# Tuning an antibody against a Neisseria DUF4265 protein

The target is a DUF4265 domain-containing protein from Neisseria, possibly just one domain of it: MKSKLTVVYYDLESNIAEEILSGNIMPDGNFLIQEIPLFAPNLALNDIVAIEREDKMLFFDHLIKASGNTTINIVVLDHFPKDLLAAIEEHSGKIRKNGENYLSVNFPPKKYNSDLKGILNRYEEANILSYREACLGFS

The starting binder is an antibody Fv with these heavy-chain and light-chain sequences: VH: QVQLVQSGAEVKKPGSSVKVSCKASGYTFNKSGINWVRQAPGQGLEWMGWILLRRRRAYYNPKFKGRVTITADKSTSTAYMELSSLRSEDTAVYYCARRENNLEEYYWGQGTTVTVSS VL: DIVMTQSPDSLAVSLGERATINCRSSQSVYAFGNTYLVEWYQQKPGQPPKLLIYKASSRASGVPDRFSGSGSGTDFTLTISSLQAEDVAVYYCFHLNIYQDTFGGGTKVEIK

The predicted pose of the binder on its target:
């Protein structure tokens, strides 16, 4: 059954914030995340999580089964490099944007590797972007 | 100025329950919550859980395996922590605490001593 | 599960000397903007804990500048640059996480 999950997290200003993720309630009552998380840490696309129902809302409780996907969050400080975009596509990355200067990238298992991390580090050291390994999947 | 005042010390028998209160005063409700932390004699600090006051939704340390229940009553500005099926190792000082001002400040209650003895 | 491992368990330091306490997280606590949700607490006997450092390196209000926090990723440090008599206490690191907040085991600091 299609539904929405609420996840509580600390935002960049250290305020308590909420993110809503689309997904499905599974027959066993767990929730399959079907949207790339933008802000909530330690979660990835296709993770299976335990939930708690309160009123008409579903709240994240804990991870049941990791999908093995990796979530990388990127803040664009200057510009989004073309060779980084090409590398993301080559590594089967899928991008979810939030505004002009923020994006979250999903990588399937084993696709986020040292080559891609090297590119990210180079641009971070040059103050072109800042990035976070929000959820590390299977290598 | 935030002040957290906890209920008084308790002596309990194994298998019973205890409910500790934590009353906030000195300011209006905000978007933070009340944490519960305990400390057994001679031991370190142990986080038990917290309640997000805006939603009255509690989050728990799995170690307590459903023995802890954290609630709040916004009309009295009071949070509660109930620990059931008490054991001797639950003998501890129980603190409530509240973060303010973008995590820059953290206010603690005075502590409530709970003694579990046969 | 996130585990915060503190070292040493106890530390004896002469007055005016530097004290260094280490904390290692089992998982990265890295956040955007190089903000790490790691806190340091001081606790004296019979008292509640007192916040010293938030966001890994920011001093809480009223905390003397001899206290400093540093670190990134999984490794964090509390430094007391010149130990004073009133600094005798137990110090705890803490990982701030909505679903699984975690204290380190504590470090007792004494005057040598």
């Amino acid at each position: 059954m299609k539904s929405k999950l609420t996840v509580v997290y600390y935002d960049l200003e250290s305020n308590i914030a909420e993110e809503i993720l689309s997904g499905n309630i599974m027959p066993d009552g767990n929730f399959l995340i079907q949207e790339i998380p933008l802000f909530a840490p330690n979660l990835a696309l296709n993770d299976i999580v335990a939930i708690e129902r309160e009123d008409k809302m579903l709240f994240f409780d804990h991870l049941i089964k990791a999908s093995g996907n990796t979530t990388i969050n990127i803040v664009v400080l200057d510009h989004f490099p073309k060779d980084l975009l090409a590398a993301i596509e080559e590594h089967s990355g899928k991008i979810r944007k939030n505004g002009e200067n923020y994006l979250s990238v999903n990588f399937p298992p084993k696709k986020y590797n040292s080559d891609l991390k090297g590119i990210l580090n180079r641009y971070e050291e040059a103050n072109i972007l800042s990035y976070r390994e929000a959820c590390l999947g299977f290598s | 100025q935030v002040q957290l005042v906890q209920s008084g010390a308790e002596v309990k028998k194994p298998g019973s329950s205890v409910k500790v209160s934590c009353k906030a005063s000195g300011y209006t409700f905000n978007k933070s919550g009340i944490n519960w932390v305990r400390q057994a004699p001679g031991q370190g600090l142990e986080w038990m859980g917290w309640i997000l006051l805006r939603r009255r939704r509690a989050y728990y340390n799995p170690k307590f395996k459903g023995r802890v229940t954290i609630t709040a009553d916004k009309s009295t500005s009071t949070a509660y922590m109930e620990l059931s099926s008490l054991r001797s190792e639950d003998t501890a000082v129980y603190y409530c605490a509240r973060r303010e001002n973008n995590l820059e400040e953290y206010y603690w209650g005075q502590g409530t001593t709970v003694t579990v003895s046969s | 599960d996130i585990v915060m491992t503190q070292s040493p368990d106890s530390l004896a330091v002469s007055l005016g000397e530097r004290a260094t306490i280490n904390c290692r997280s089992s998982q990265s606590v890295y956040a955007f903007g190089n903000t790490y949700l790691v806190e340091w607490y001081q606790q004296k006997p019979g008292q509640p804990p007192k916040l010293l450092i938030y966001k890994a390196s920011s001093r809480a209000s009223g905390v003397p500048d001899r206290f400093s926090g540093s670190g990134s990723g999984t490794d964090f440090t509390l430094t007391i640059s010149s130990l004073q008599a009133e600094d005798v206490a137990v110090y705890y690191c803490f990982h701030l996480n909505i679903y699984q907040d975690t204290f380190g085991g504590g470090t007792k600091v004494e005057i040598k």

The site consists mostly of strands. The heavy chain meets target Ile16, Met57 and Phe59 and the acidic Glu18, Glu52 and Glu54. The light chain covers target Val8 to Tyr10 and a patch around Leu12, Val75 and Arg132. Numbering runs sequentially along each chain, without an antibody numbering scheme.

All structures and binding effects here come from computer prediction, not laboratory measurement.

## 1. Heavy-chain 55 and 103, light-chain 30 and 32

Heavy-chain Arg55 forms a salt bridge with target Glu18, and heavy-chain Leu103 touches target Ser14. Light-chain Tyr30 and Phe32 lie against target Arg132, with the phenylalanine also reaching Leu12 and Val75. How do Arg55 to Lys, Leu103 to Gly, Tyr30 to His and Phe32 to Ile together affect complex formation?

It is predicted to be strongly disfavoured. The variant cannot be placed reliably on the target, so there are no contacts to interpret and no single mutation to blame.

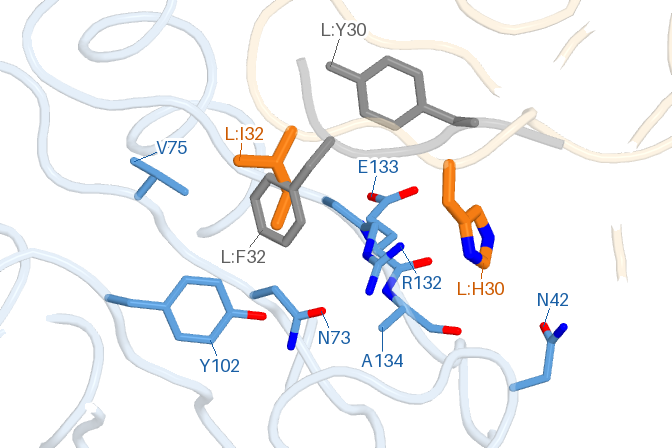
Light-chain Phe32 to Ile and Tyr30 to His near target Val75 and Arg132, with old side chains gray, new ones orange and target residues blue. These views use one predicted model apiece and draw its polar contacts as dashes; the text follows the consensus of the predictions, so the two can differ.

## 2. Light-chain 32, 55, 97 and 98

In the light chain, Phe32 occupies its patch, Lys55 hydrogen-bonds to target Ser14, Asn97 grazes target Asn42, and Ile98 rests on target Val8, Tyr9 and Tyr10. With Phe32 to Tyr, Lys55 to Leu, Asn97 to Ser and Ile98 to Leu, does the variant bind more tightly or more loosely than the best design so far?

Far more loosely, the prediction says. Again no dependable binding arrangement emerges, leaving the cause open.

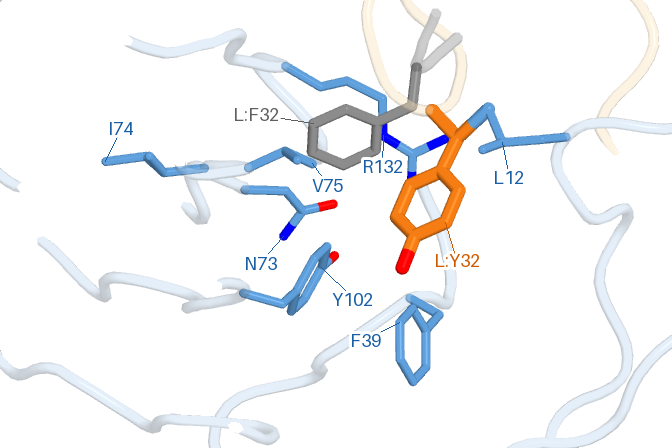
Light-chain Phe32 to Tyr near target Leu12, Val75 and Arg132.

## 3. Heavy-chain 52 and light-chain 99

Heavy-chain Leu52 touches target Ile16. Light-chain Tyr99 contacts target Val8 and Phe60 and hydrogen-bonds to the Val8 backbone. Would Leu52 to Ile with Tyr99 to His make binding worse or better?

Worse, as modelled. The isoleucine still meets Ile16, while the histidine keeps Phe60 but leaves Val8 and bonds to the backbone of target Asp61. Heavy-chain Arg54 also loses its salt bridge with target Glu18. Either loss could contribute.

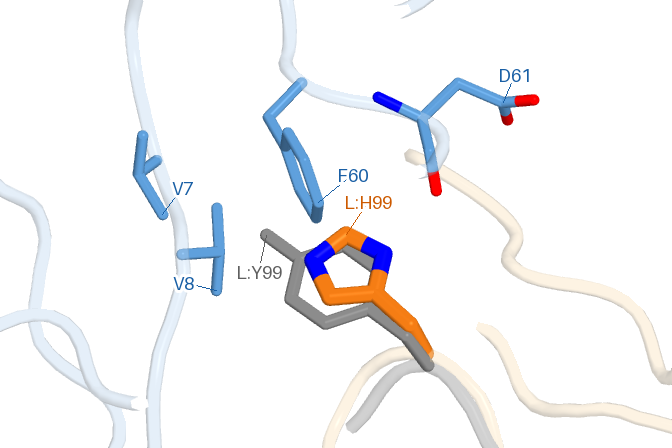
Light-chain Tyr99 to His near target Val8, Phe60 and Asp61.

## 4. Light-chain 97 and 98

Light-chain Asn97 hardly meets the target, whereas light-chain Ile98 lies along its Val8 to Tyr10 strand. Could Asn97 to Ser and Ile98 to Leu boost binding by themselves?

No, they are expected to reduce it greatly, and the variant finds no trustworthy placement. This pair alone could account for variant 2. Leucine branches farther from the backbone than isoleucine and may fit the strand poorly, although the serine cannot be ruled out.

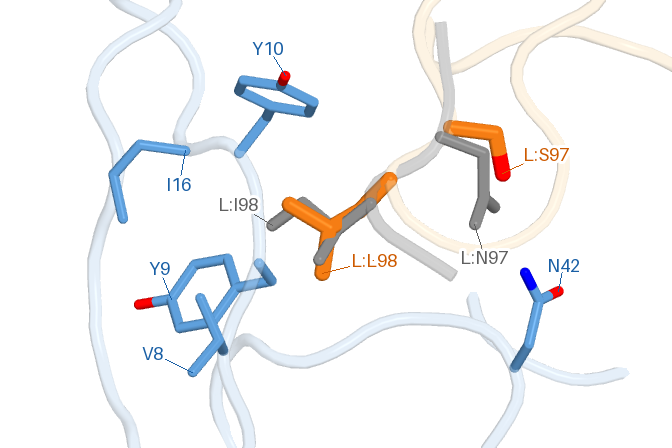
Light-chain Ile98 to Leu and Asn97 to Ser near target Val8, Tyr9, Tyr10 and Asn42.

## 5. Heavy-chain 59

Heavy-chain Tyr59 only brushes target Val8. What does Tyr59 to Leu do to complex formation?

It is predicted to be disfavoured. The leucine makes no lasting target contact. Light-chain contacts shift too, with Lys55 exchanging target Ser14 for a salt bridge to Glu13. The aromatic ring may help support the interface, but the contacts give no clear explanation.

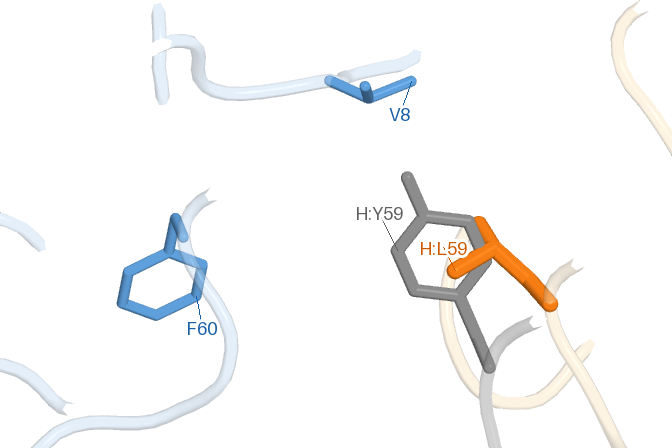
Heavy-chain Tyr59 to Leu near target Val8 and Phe60.

## 6. Light-chain 98

Light-chain Ile98 presents a compact nonpolar surface to target Val8, Tyr9 and Tyr10. Does Ile98 to Arg give a tighter or looser complex?

A much looser one is predicted, with no credible docking arrangement. A long, charged side chain is probably hard to accommodate against this largely hydrophobic stretch.

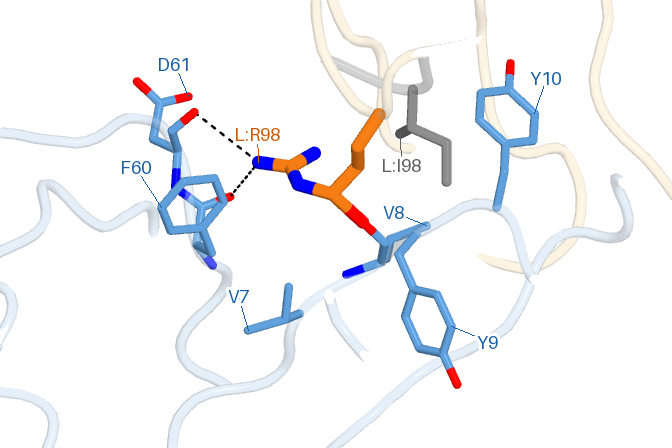
Light-chain Ile98 to Arg near target Val8, Tyr9 and Tyr10.

## 7. Heavy-chain 57 and 103, light-chain 32 and 98

Heavy-chain Arg57 pairs with target Glu52 and Glu54, and heavy-chain Leu103 touches target Ser14. Light-chain Phe32 and Ile98 cover the target's Val75 patch and Val8 strand. Would Arg57 to Lys, Leu103 to Thr, Phe32 to Leu and Ile98 to Val make binding worse or better?

Neither, by this prediction, so the starting design stays. The lysine keeps the Glu52 salt bridge only, and the threonine skims target Asn15. The leucine retains most of the patch, and the valine retains the strand. These mutations seem tolerable, though gains and losses could be cancelling.

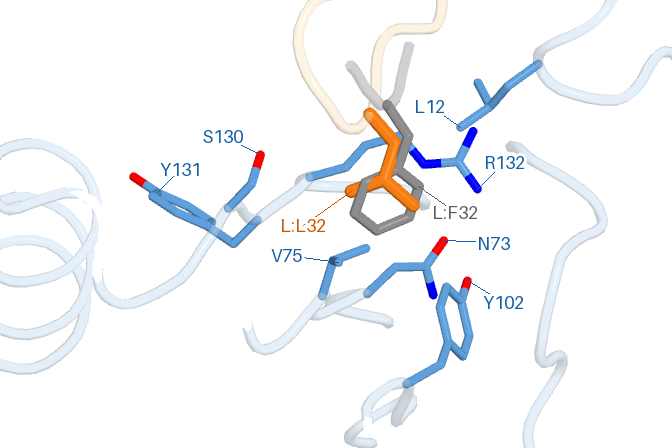
Light-chain Phe32 to Leu near target Leu12, Val75, Tyr131 and Arg132.

## 8. Light-chain 98

Light-chain Ile98 still sits on target Val8, Tyr9 and Tyr10. Could Ile98 to Met boost binding?

No, the computed binding weakens. Methionine reaches the same residues, so being hydrophobic and in contact is apparently not enough. The strand may prefer a stiffer side chain that branches next to the backbone, as isoleucine and valine do.

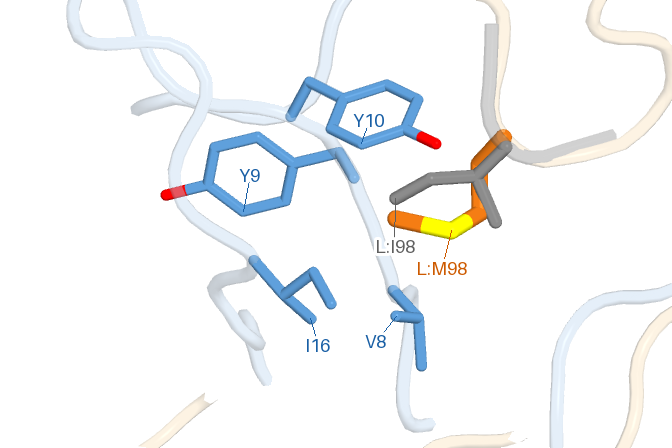
Light-chain Ile98 to Met near target Val8, Tyr9, Tyr10 and Ile16.

## 9. Light-chain 33

Light-chain Gly33, in CDR-L1, has no side chain and scarcely touches target Ser130. How does Gly33 to Leu affect complex formation?

It is predicted to be strongly favoured, and this variant becomes the best design so far. The leucine settles against target Leu12 and Val75, probably burying hydrophobic surface that glycine leaves uncovered. Elsewhere, heavy-chain Tyr59 and Asn101 gain contact with target Val8 and Asn15, and heavy-chain Arg57 switches a salt bridge from target Glu54 to Asp61.

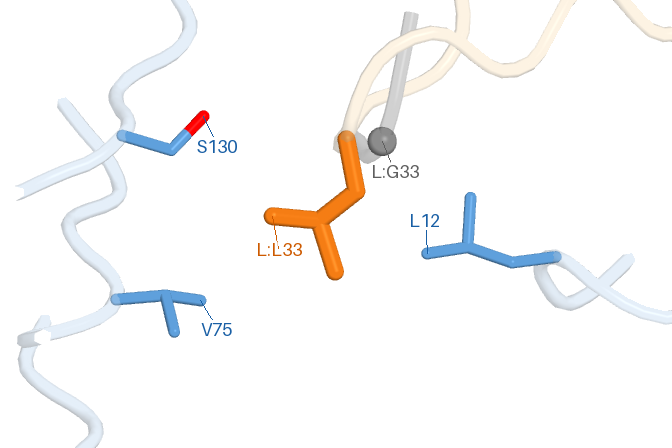
Light-chain Gly33 to Leu near target Leu12, Val75 and Ser130.

## 10. Heavy-chain 55 and 57

In heavy-chain CDR-H2, Arg55 pairs with target Glu18 and lies on Met57 and Phe59, while Arg57 pairs with target Glu52 and Asp61. With Arg55 to His and Arg57 to Lys, is binding tighter or looser?

Tighter, according to the model, and both mutations are carried forward. The histidine hydrogen-bonds to Glu18 and stays against Met57 and Phe59. The lysine keeps the Glu52 salt bridge and touches target Glu54 and Phe59. Smaller polar side chains may fit this mixed acidic and hydrophobic surface more neatly, though neither mutation is tested alone.

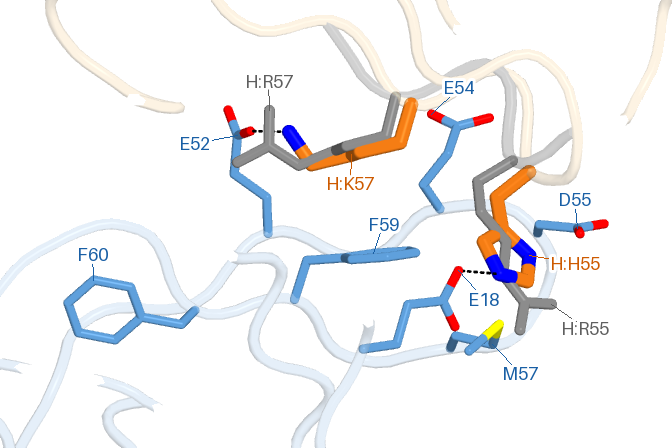
Heavy-chain Arg55 to His and Arg57 to Lys near target Glu18, Glu52, Met57 and Phe59.

## 11. Light-chain 32

Light-chain Phe32 nestles among target Leu12, Asn73, Ile74, Val75, Tyr102 and Ser130 to Arg132. Would Phe32 to Tyr alone make binding worse or better?

The prediction is worse. The tyrosine loses Ile74, Ser130 and Tyr131. Its loop gains hydrogen bonds to Ser130, but the backbone of light-chain Ala31 loses one to Arg132. The added hydroxyl probably pushes the ring out of its preferred seat.

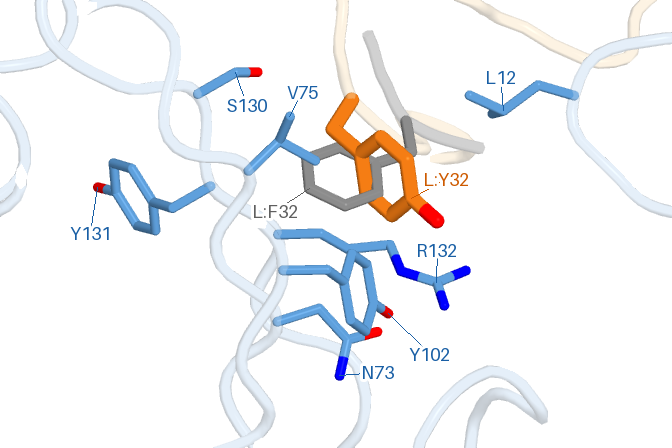
Light-chain Phe32 to Tyr near target Val75, Ser130, Tyr131 and Arg132.

## 12. Heavy-chain 52, 55, 57 and 99

In the heavy chain, Leu52 touches target Val8 and Ile16, His55 bonds to target Glu18, Lys57 pairs with target Glu52, and Arg99 grazes target Tyr10 and Ser14. Could Leu52 to Phe, His55 to Val, Lys57 to Trp and Arg99 to Gln boost binding?

No, a large reduction is expected. The phenylalanine leaves Val8 for Glu18, the valine loses the Glu18 bond, and the tryptophan replaces the salt bridge with a hydrogen bond. The glutamine gains a bond to Tyr10. Putting neutral, hydrophobic groups beside the target's acids is a plausible cause, but the effects cannot be separated.

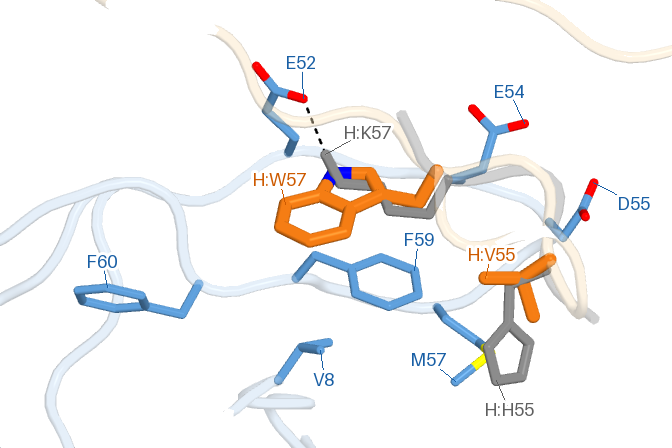
Heavy-chain His55 to Val and Lys57 to Trp near target Glu52, Met57 and Phe59.

## 13. Light-chain 31, 97, 98 and 101

In the light chain, Ala31 bonds through its backbone to target Arg132, Asn97 brushes target Tyr10, Ile98 covers the target's Val8 strand, and Asp101 has no stable target contact. What do Ala31 to Leu, Asn97 to Asp, Ile98 to Val and Asp101 to Ser do to complex formation?

It is predicted to be favoured, and all four join the best design so far. The leucine keeps the backbone bond and reaches target Leu12, which light-chain Phe32 gives up. The valine holds the strand, while the aspartate and serine contribute little or no contact. The new cover on Leu12 may help, but the gain belongs to the set.

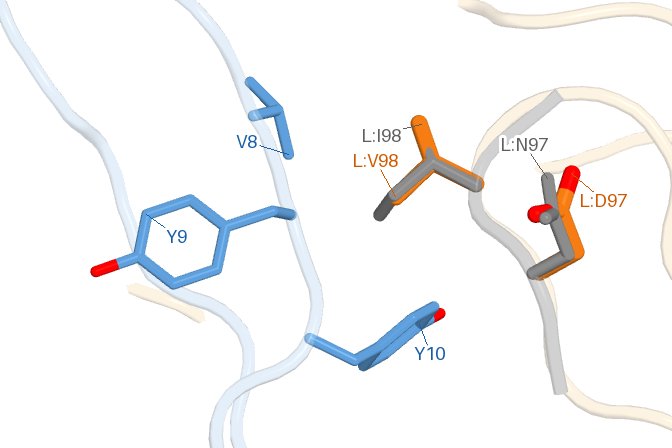
Light-chain Ile98 to Val and Asn97 to Asp near target Val8, Tyr9 and Tyr10.

## 14. Light-chain 55 and 96

Light-chain Lys55 now lies against target Glu13, and light-chain Leu96 against target Tyr10. Do Lys55 to Val and Leu96 to Phe tighten or loosen binding?

They loosen it in the prediction. The valine leaves Glu13 and just skims target Ser14. The phenylalanine still meets Tyr10, but light-chain Leu37 loses that contact, and light-chain Thr35 loses target Leu12. Crowding by the ring or removal of a positive charge near Glu13 could be responsible.

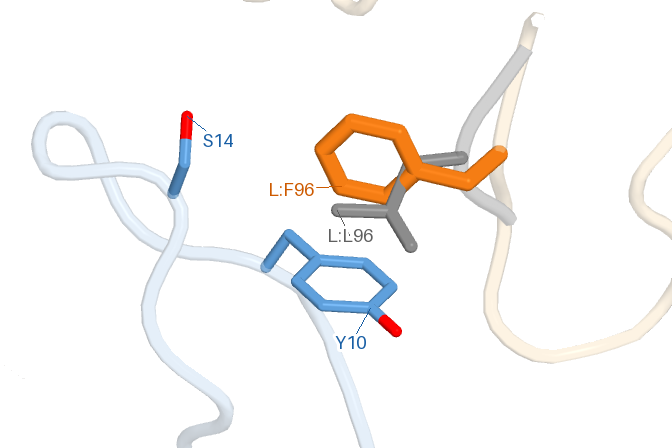
Light-chain Leu96 to Phe near target Tyr10 and Ser14.

## 15. Light-chain 32

Light-chain Phe32 now contacts target Asn73, Val75 and Ser130 to Arg132. Would Phe32 to Leu make binding worse or better?

Neither, as computed, and the phenylalanine stays. The leucine loses only Asn73, while its loop neighbours gain hydrogen bonds to Ser130. As variant 7 also suggests, this position does not seem to require an aromatic ring.

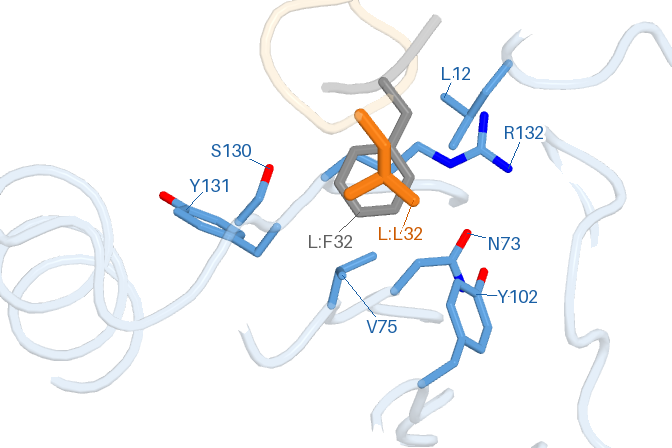
Light-chain Phe32 to Leu near target Asn73, Val75, Tyr131 and Arg132.

## 16. Heavy-chain 55, light-chain 33, 35 and 98

Heavy-chain His55 hydrogen-bonds to target Glu18 and Asp55. Light-chain Leu33 and Thr35 touch target Leu12, and light-chain Val98 rests on the target's Val8 strand. Could His55 to Arg, Leu33 to Gln, Thr35 to Val and Val98 to Met boost binding?

No, it is expected to fall. The arginine restores the Glu18 salt bridge but loses Asp55, and the light-chain replacements keep their partners. The contacts explain little, though glutamine is polar for the Leu12 and Val75 surface, and methionine also fares poorly in variant 8.

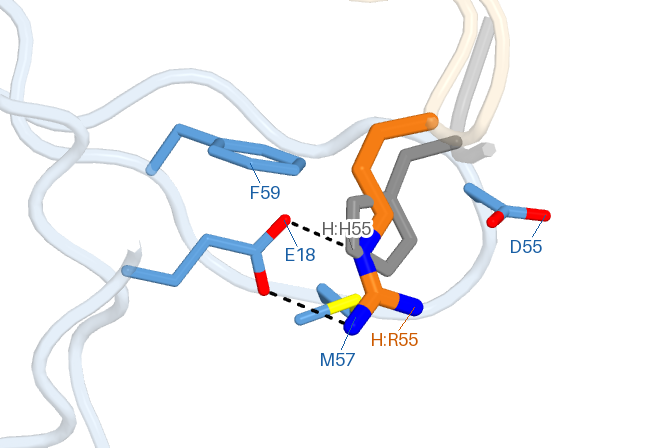
Heavy-chain His55 to Arg near target Glu18, Asp55, Met57 and Phe59.

## What this target wants

The best design overall is variant 13: VH: QVQLVQSGAEVKKPGSSVKVSCKASGYTFNKSGINWVRQAPGQGLEWMGWILLRHRKAYYNPKFKGRVTITADKSTSTAYMELSSLRSEDTAVYYCARRENNLEEYYWGQGTTVTVSS VL: DIVMTQSPDSLAVSLGERATINCRSSQSVYLFLNTYLVEWYQQKPGQPPKLLIYKASSRASGVPDRFSGSGSGTDFTLTISSLQAEDVAVYYCFHLDVYQSTFGGGTKVEIK

It carries heavy-chain His55 and Lys57 and light-chain Leu31, Leu33, Asp97, Val98 and Ser101. It is predicted to bind far better than the starting design, with a confidently modelled interface.

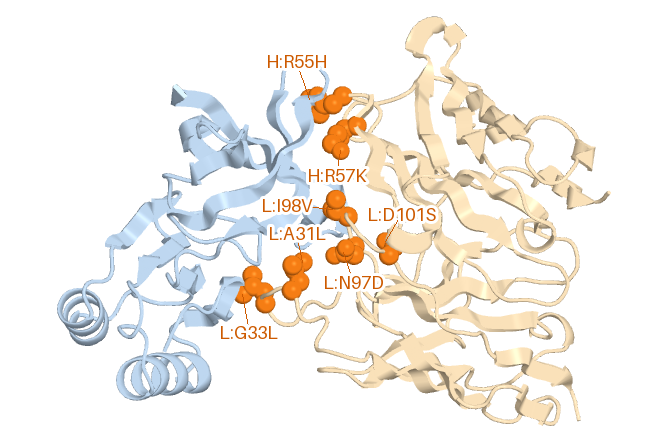
The final complex, with the target pale blue, the binder pale orange and side chains that differ from the start as orange spheres.

The predictions favour hydrophobic cover over target Leu12 and Val75. Leucine at light-chain 33 gives the clearest gain, and light-chain Leu31 adds contact beside it. Light-chain 32 accepts phenylalanine or leucine but does worse with tyrosine.

Against target Val8 to Tyr10, they favour isoleucine or valine at light-chain 98. Arginine and methionine are best avoided there, and leucine is suspect. Heavy-chain Tyr59 is worth keeping, as are heavy-chain Leu52 and light-chain Lys55, Leu96 and Tyr99, although these four are changed only in combinations.

Near the target's acids, the predictions favour polar partners that can also lie against Phe59: histidine at heavy-chain 55 for Glu18 and lysine at heavy-chain 57 for Glu52. Replacing both with hydrophobic side chains looks risky. In the final model, heavy-chain Lys65 adds salt bridges to target Glu52 and Asp61, and heavy-chain Asn101 and Asn102 hydrogen-bond to target Ile16 and Asn15, though no variant tests those positions.